The target is a putative bacterial oxidoreductase.

Target sequence: MTSEDKVAKAVELKKSGAYNCAQSVACAFCSETGVDHDTMAAMTSAYGLGMGTTYGTCGALIGAGAVVGLIERDRRGARMAIKEIMGKFEQRNGATICRVLKGIDTGKMLRACNDCVADAAEFTQQYLSRK

Starting nanobody, numbered sequentially: QVQLVESGGGLVQPGGSLRLSCAASRSLSDFLATGWYRQAPGKERESVASHTSSGFLNYADSVKGRFTISRDNAKNTVYLQMNSLKPEDTAVYYCTTLDRETYKLSWGQGTQVTVSS

Folding the sequences together gives this model.
């Protein structure tokens, strides 16, 4: 499956209104993780909107972390994977914190939630295809 | 690939109730999620309520406690019960489905709900 396919799936999940950013990214990769859709959706349900506070990491990146953790099966490997994904995300968008991306304190939004979902899915697929 | 037909909209006074229906051309078991969006004049579409195949219900904060999404699998129909309606609920309401296999989000034609005295 190409990165465009995973990006499209993640965005459609988010656009449905039924899934938060973390669920959208994580569930788009369910087939690669061995975790069924309902279990993944439940596990990631609390991670949207910056862990519910806006002060947390973007939920899309947390969802990416869940995916790479399930695939790497190694603490160091999983940490290095998410570090790479977060680095690319920050370089593109200027931040990884929900509140900063949304521009809550500044009035200047850096990246819309649907685009953050697309970005995180893209960088996750790129990482996985390199392995 | 799926037809969605909404009905049940109309004019209602503040405090009133309406029940929207959405008939799907396929079994509801074909979908990961079903839901309702609305679009008020001059505003972007917003998610109102959704129901996932795993049983999760989601509601916009502005409607929580007043609106209830439900479904009848035998009739392939999704419902939105809207109680304690307010003028700010005035919008076109759209039924949505997310295909389990393709992840395609599909939309109905919409039904107008107008809340005014």
């Amino acid at each position: 499956m190409t990165s465009e396919d995973k990006v499209a799936k993640a965005v459609e999940l988010k656009k449905s209104g039924a899934y938060n950013c973390a669920q959208s990214v994580a569930c788009a990769f369910c087939s690669e993780t061995g975790v069924d859709h309902d279990t993944m959706a439940a596990m990631t349900s609390a991670y949207g909107l910056g862990m519910g506070t806006t002060y947390g990491t973007c939920g899309a990146l947390i969802g990416a972390g869940a995916v790479v953790g399930l695939i790497e099966r190694d603490r160091r490997g999983a940490r290095m994977a998410i570090k790479e994904i977060m680095g690319k995300f920050e370089q593109r968008n200027g931040a990884t914190i929900c509140r900063v991306l949304k521009g809550i304190d500044t009035g200047k939004m850096l990246r819309a939630c649907n685009d953050c979902v697309a970005d995180a899915a893209e960088f996750t697929q790129q990482y996985l295809s390199r392995k | 690939q799926v037809q969605l037909v909404e009905s049940g909209g109309g004019l209602v006074q503040p405090g009133g109730s309406l029940r929207l229906s959405c008939a799907a051309s396929r079994s509801l078991s074909d979908f990961l999620a079903t839901g309702w969006y609305r679009q008020a004049p001059g505003k972007e579409r917003e998610s109102v309520a959704s129901h996932t195949s795993s049983g999760f219900l989601n509601y916009a904060d502005s409607v929580k406690g007043r609106f209830t999404i439900s479904r009848d699998n035998a009739k392939n129909t999704v419902y939105l019960q809207m109680n304690s309606l307010k003028p700010e609920d005035t919008a076109v309401y759209y039924c949505t489905t997310l295909d389990r296999e393709t992840y395609k989000l599909s939309w109905g034609q919409g039904t107008q709900v107008t809340v005014s005295s």

All structures and binding effects described here come from computation, not from experiment.

## Design 1: position 54

What happens when the binder's serine 54, in CDR2, is mutated to alanine?

Computed binding stays about the same, and the starting design remains the running best. Either side chain rests against the target's Asp38, so the serine hydroxyl seems dispensable. The binder's Tyr103 gains a hydrogen bond to the backbone of target Cys27, to no evident benefit.

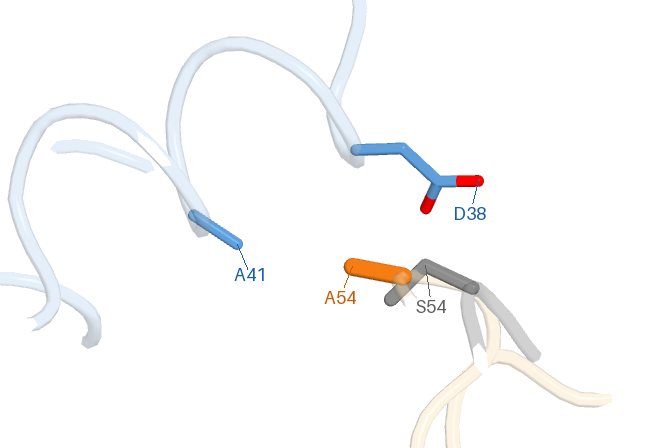
Serine 54 to alanine, with the old side chain in gray, the new one in orange, and target Asp38 and Ala41 in blue. The close-ups each come from a single predicted structure, whose polar contacts are dashed; only those that persist from model to model count as bonds in the text.

## Design 2: position 50

How does serine 50 to methionine, also in CDR2, fare?

It is predicted to weaken binding and is dropped. The binder's Ser50 hydrogen-bonds to the backbone of target Gly17 and lies against target Ala18. With methionine, no reliable binding arrangement emerges, perhaps because a long side chain has no room so close to this target loop.

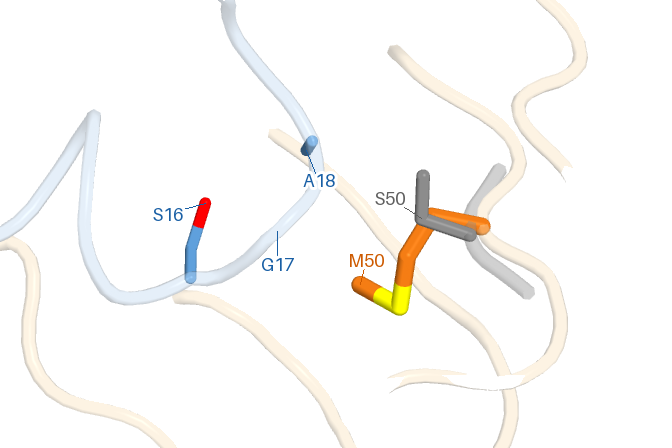
Serine 50 to methionine, beside target Ser16, Gly17 and Ala18.

## Design 3: positions 32 and 54

What comes of pairing leucine 32 to aspartate, in CDR1, with serine 54 to phenylalanine?

The modelled interaction gets much weaker, so neither mutation is kept. In the running best, Leu32 touches target His37 and Ser54 touches target Asp38; the variant cannot be placed with confidence. A negative charge near acidic Asp38 or a bulky ring against that helix could be responsible, but the pair does not separate them.

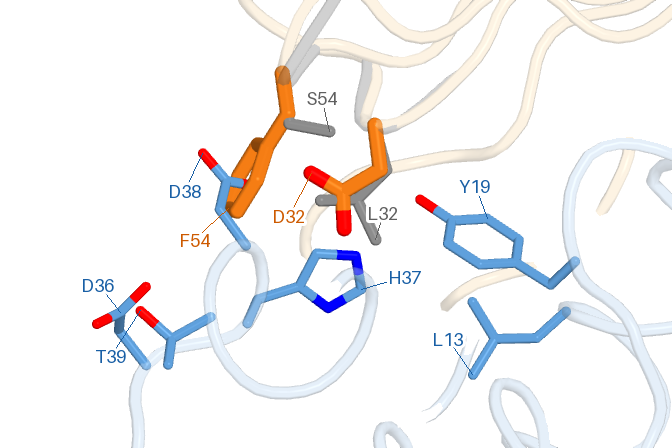
Leucine 32 to aspartate and serine 54 to phenylalanine, overlaid on the earlier pose near target Tyr19, His37 and Asp38.

## Design 4: position 53

Does serine 53 to glycine, in CDR2, make a difference?

Predicted binding is essentially unchanged, and the running best stands. Ser53 only grazes target Asp38, and glycine makes no lasting contact, so there was apparently little to lose.

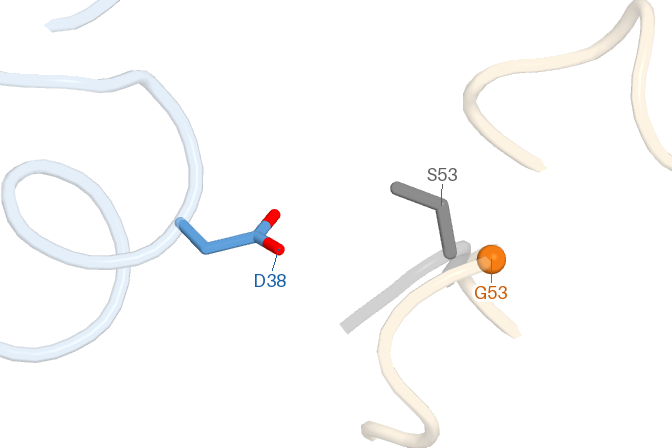
Serine 53 to glycine, near target Asp38.

## Design 5: positions 50 and 98

What is the effect of serine 50 to isoleucine together with leucine 98 to tyrosine, in CDR3?

The pair is expected to hurt badly and is discarded. Before the change, Ser50 meets target Gly17 and Ala18, while Leu98 sits against Glu12 and Leu13 on a target helix. Afterwards the binder's placement is uncertain. Both mutations add bulk at existing contacts, so crowding at either is plausible.

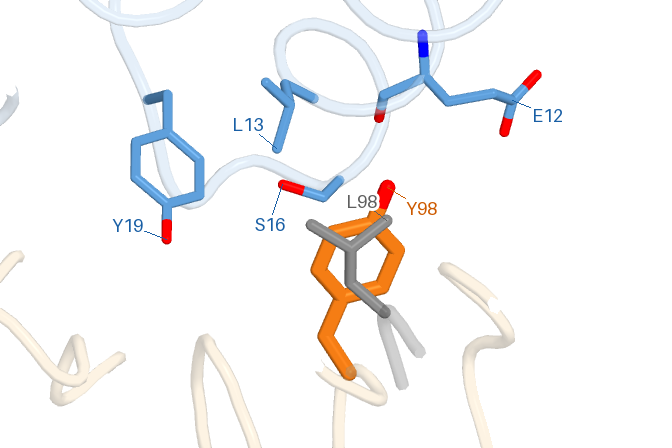
Leucine 98 to tyrosine, among target Glu12, Leu13, Ser16 and Tyr19.

## Design 6: position 103

How does binding respond to tyrosine 103 to arginine, in CDR3?

Computed binding goes down, so tyrosine stays. Its ring lies against target Lys9 and Leu13, whereas the arginine variant yields no dependable pose. Arginine probably covers the leucine less well, and it would bring a positive charge close to the lysine.

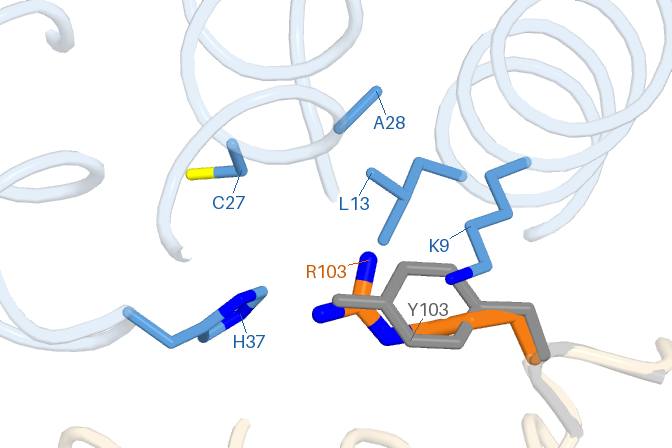
Tyrosine 103 to arginine, with target Lys9, Leu13, Cys27 and His37.

## Design 7: positions 32 and 96

What follows from leucine 32 to tyrosine plus threonine 96 to isoleucine, in CDR3?

The pair is predicted to strengthen binding, and this design becomes the running best. Tyr32 keeps the contact with target His37 and adds a hydrogen bond from its own backbone to target Tyr19. Ile96 settles against target Ser16, which threonine hardly reached. These gains seem to outweigh the loss of the bond between binder Ser50 and target Gly17, though neither mutation can be credited alone.

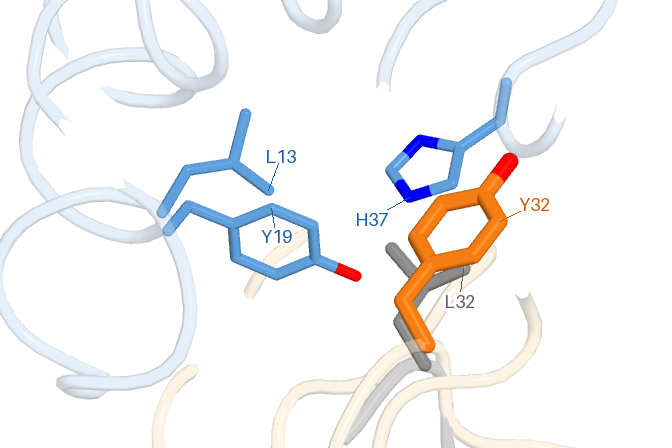
Leucine 32 to tyrosine, beside target Leu13, Tyr19 and His37.

## Design 8: positions 50 and 105

What do serine 50 to leucine and, in CDR3, leucine 105 to glutamine do together?

They are predicted to impair binding severely and are not carried forward. Leu50 touches target Gly17 as well as Ala18. Gln105 still meets target Ser16, but loses leucine's contact with Lys15 and its backbone hydrogen bond to Glu12. Binder Thr52 and Leu98 also part from target Tyr19 and Glu12, respectively. Although binder Tyr37 gains a hydrogen bond to the backbone of target Ser16, the scattered losses suggest a shifted interface.

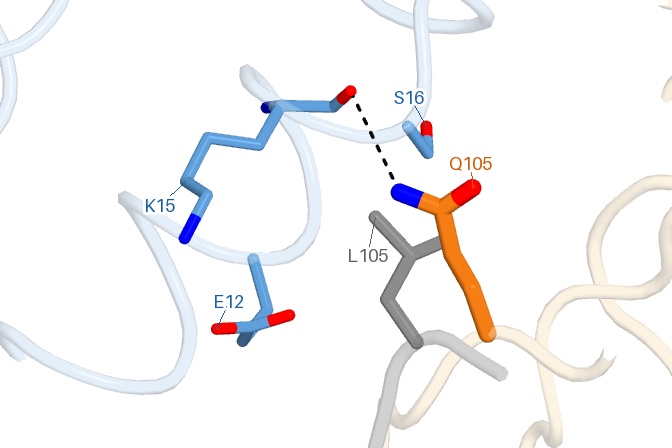
Leucine 105 to glutamine, next to target Glu12, Lys15 and Ser16.

## Design 9: position 32

Does tyrosine 32 to threonine change the prediction?

The modelled interaction is about as strong as before, and Tyr32 is retained. Threonine preserves both the backbone hydrogen bond to target Tyr19 and the contact with target His37, so neither seems to need a ring. Binder Tyr103 gains hydrogen bonds to target His37 and the Cys27 backbone, without a net advantage.

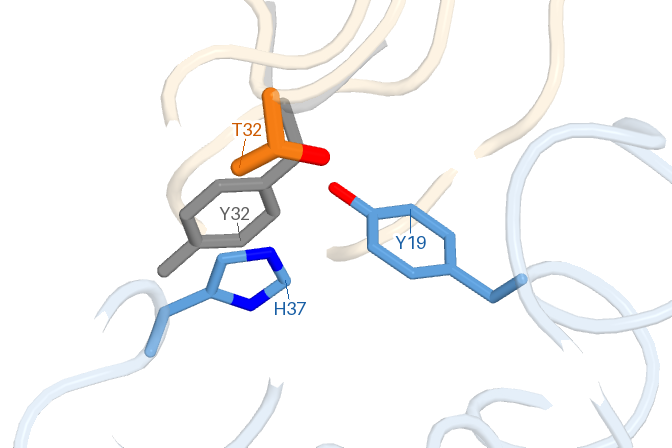
Tyrosine 32 to threonine, with target Tyr19 and His37.

## Design 10: position 96

What happens with isoleucine 96 to valine?

Computed binding holds steady, and the running best keeps isoleucine. Valine, one carbon smaller, only brushes target Ser16, while binder Leu105 gains packing against target Glu12. Either that compensates, or close contact at position 96 matters little.

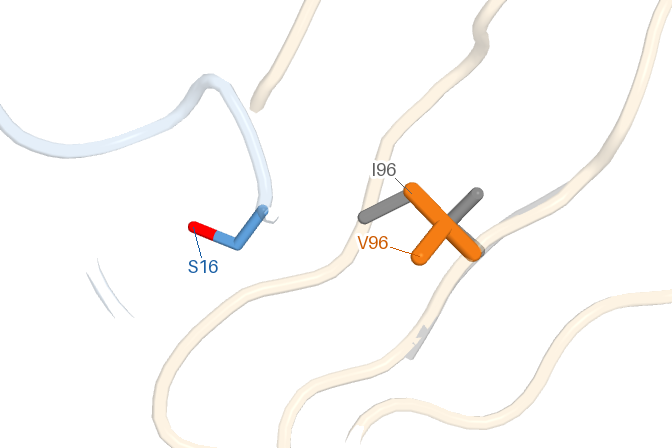
Isoleucine 96 to valine, beside target Ser16.

## Design 11: position 103

How does tyrosine 103 to tryptophan compare with the running best?

It is expected to hurt binding and is set aside. Tryptophan keeps the contacts with target Lys9 and Leu13 and also reaches Ala28, but binder Leu98 loses touch with target Glu12. The larger ring may fit only by displacing the rest of CDR3.

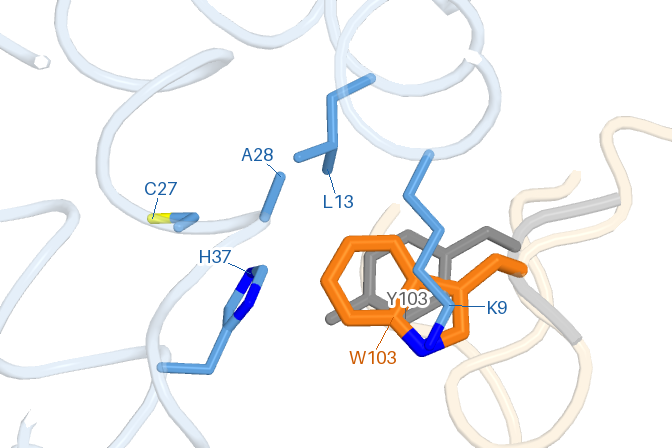
Tyrosine 103 to tryptophan, among target Lys9, Leu13, Cys27 and Ala28.

## Design 12: position 50

What does serine 50 to phenylalanine do?

Computed binding goes down sharply, and serine stays. Ser50 fits against target Ala18, while phenylalanine leaves the complex without a trustworthy pose. Methionine, isoleucine and leucine here also appeared in poorer designs, the latter two alongside other mutations, which points to a tight space beside the target loop.

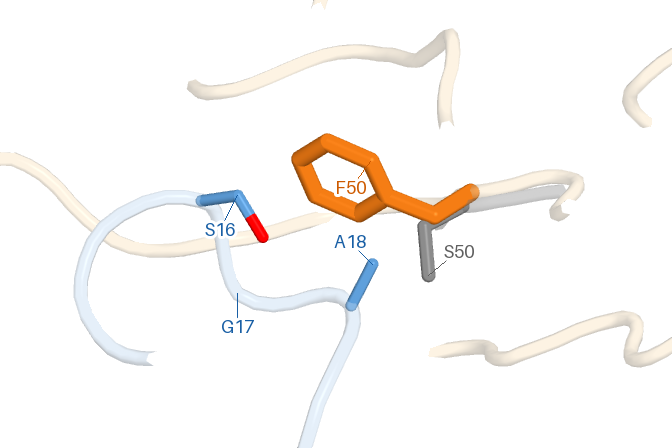
Serine 50 to phenylalanine, facing target Ser16, Gly17 and Ala18.

## Design 13: position 56

What is the effect of phenylalanine 56 to threonine, in CDR2?

It is predicted to improve binding and joins the running best. Phe56 leans on target Ala42 and Ser45, whereas threonine has no persistent contact with the target. The contacts do not explain this gain.

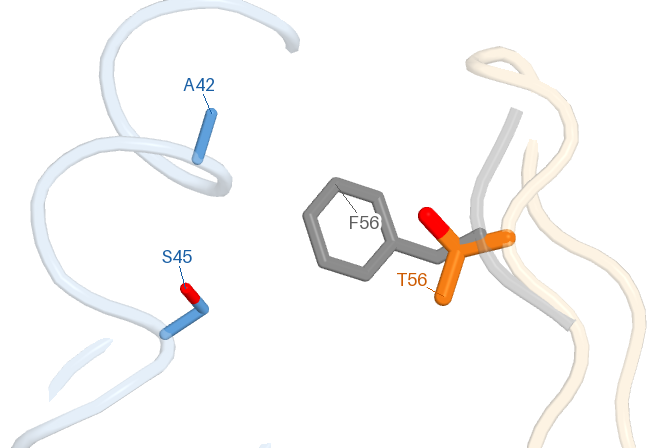
Phenylalanine 56 to threonine, near target Ala42 and Ser45.

## Design 14: positions 32 and 52

How does tyrosine 32 to asparagine fare alongside threonine 52 to leucine, in CDR2?

The modelled interaction gets weaker, and both mutations are dropped. Asn32 still touches target His37 but lacks the backbone hydrogen bond to target Tyr19. Leu52 keeps threonine's contact with Tyr19 and adds target Ala18. Binder Ala33 and Leu98 also come against Tyr19, Leu98 leaves target Ser16, and binder Tyr103 bonds to the backbone of target Cys27. The new contacts apparently fail to make up for the losses.

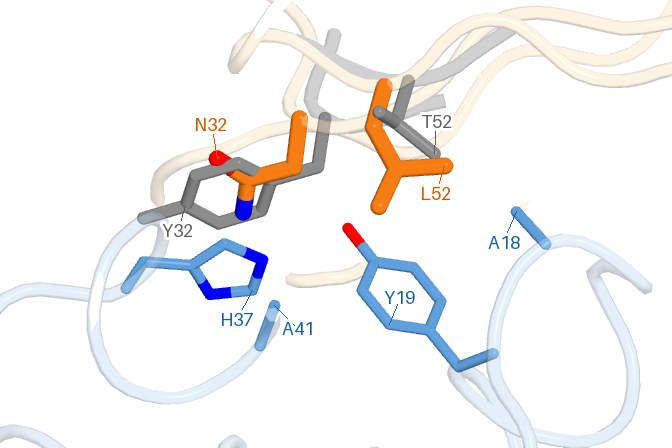
Tyrosine 32 to asparagine and threonine 52 to leucine, with target Ala18, Tyr19 and His37.

## Design 15: positions 98 and 105

What comes of leucine 98 to lysine combined with leucine 105 to glycine?

The combination is predicted to weaken binding greatly, so both leucines remain. Between them they cover target Glu12, Leu13, Lys15 and Ser16, and without them the binder has no convincing placement. Lysine puts a charge into a packed patch and glycine removes a side chain, so either could spoil the fit on this helix.

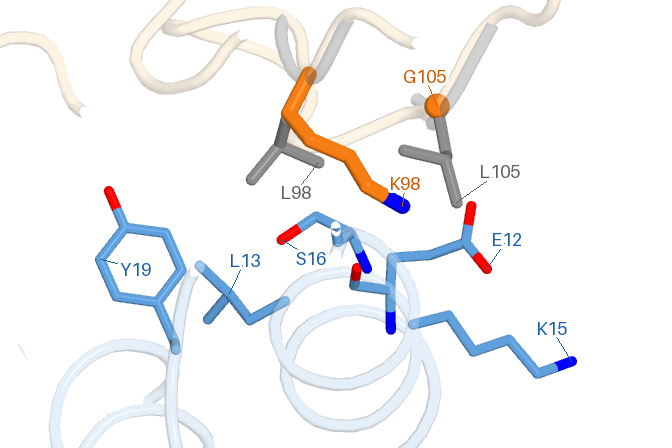
Leucine 98 to lysine and leucine 105 to glycine, overlaid on the earlier pose beside target Glu12, Leu13, Lys15 and Ser16.

## Design 16: position 32

What does tyrosine 32 to asparagine do by itself?

It is predicted to impair binding, leaving the running best unchanged. The backbone hydrogen bond to target Tyr19 and the contact with target His37 both survive. Binder Leu98 also reaches Tyr19, and binder Tyr103 bonds to the backbone of target Cys27, so the contacts do not account for the decline. Asparagine's polar amide may be costlier to bury than tyrosine or threonine.

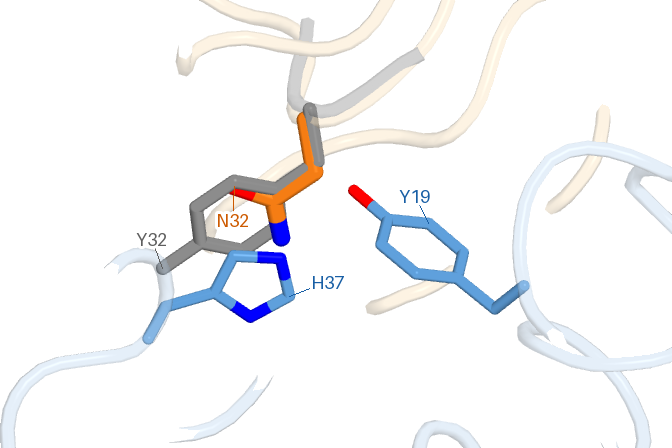
Tyrosine 32 to asparagine, next to target Tyr19 and His37.

## Design 17: position 54

How does binding respond to serine 54 to glycine?

Computed binding goes up, making this the running best. Where serine simply rested against target Asp38, glycine hydrogen-bonds to it through its backbone. Alanine made no difference in an earlier background, so the likely cause is glycine's extra backbone freedom, which could let the loop turn an amide toward the carboxylate.

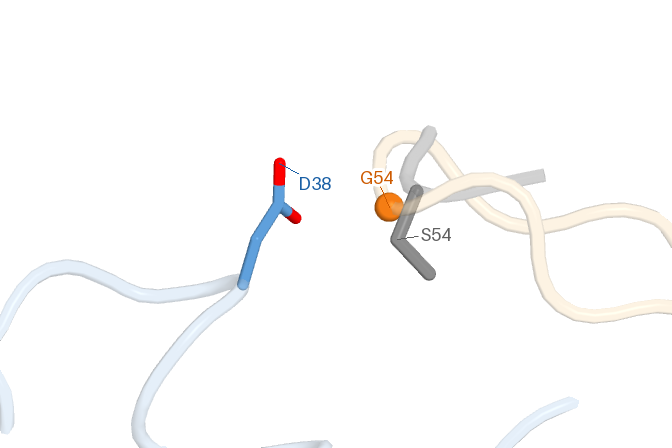
Serine 54 to glycine, beside target Asp38.

## The overall best

Design 17 is the best overall, with much stronger predicted binding than the start. It carries leucine 32 to tyrosine, serine 54 to glycine, phenylalanine 56 to threonine and threonine 96 to isoleucine, and its interface is modelled with confidence.

Final sequence: QVQLVESGGGLVQPGGSLRLSCAASRSLSDFYATGWYRQAPGKERESVASHTSGGTLNYADSVKGRFTISRDNAKNTVYLQMNSLKPEDTAVYYCITLDRETYKLSWGQGTQVTVSS

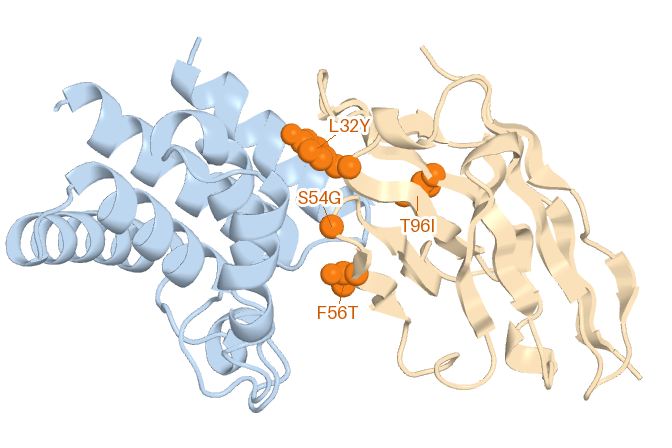
The whole final complex, with the target in pale blue, the binder in pale orange, and side chains that differ from the start as orange spheres.

## What this target wants

The predictions favor a largely hydrophobic CDR3 against the target helix from Lys9 to Ser16: leucines at binder positions 98 and 105, tyrosine at 103, and isoleucine or valine at 96. Nearby, binder Tyr37 and Asn58 hydrogen-bond to the backbones of target Lys15 and Ala18, though neither was varied.

In CDR1, they favor tyrosine or threonine at 32, touching target His37 while the backbone bonds to target Tyr19. In CDR2, they favor small residues: serine at 50 against target Ala18, threonine at 52 against Tyr19, threonine over phenylalanine at 56, and glycine at 54, which joins binder Ser53 in hydrogen-bonding to target Asp38.

They disfavor bulk at binder position 50, asparagine at 32, and arginine or tryptophan at 103. Replacing Leu98 or Leu105, or introducing Asp32 or Phe54, also looks risky, though that evidence comes only from paired mutations.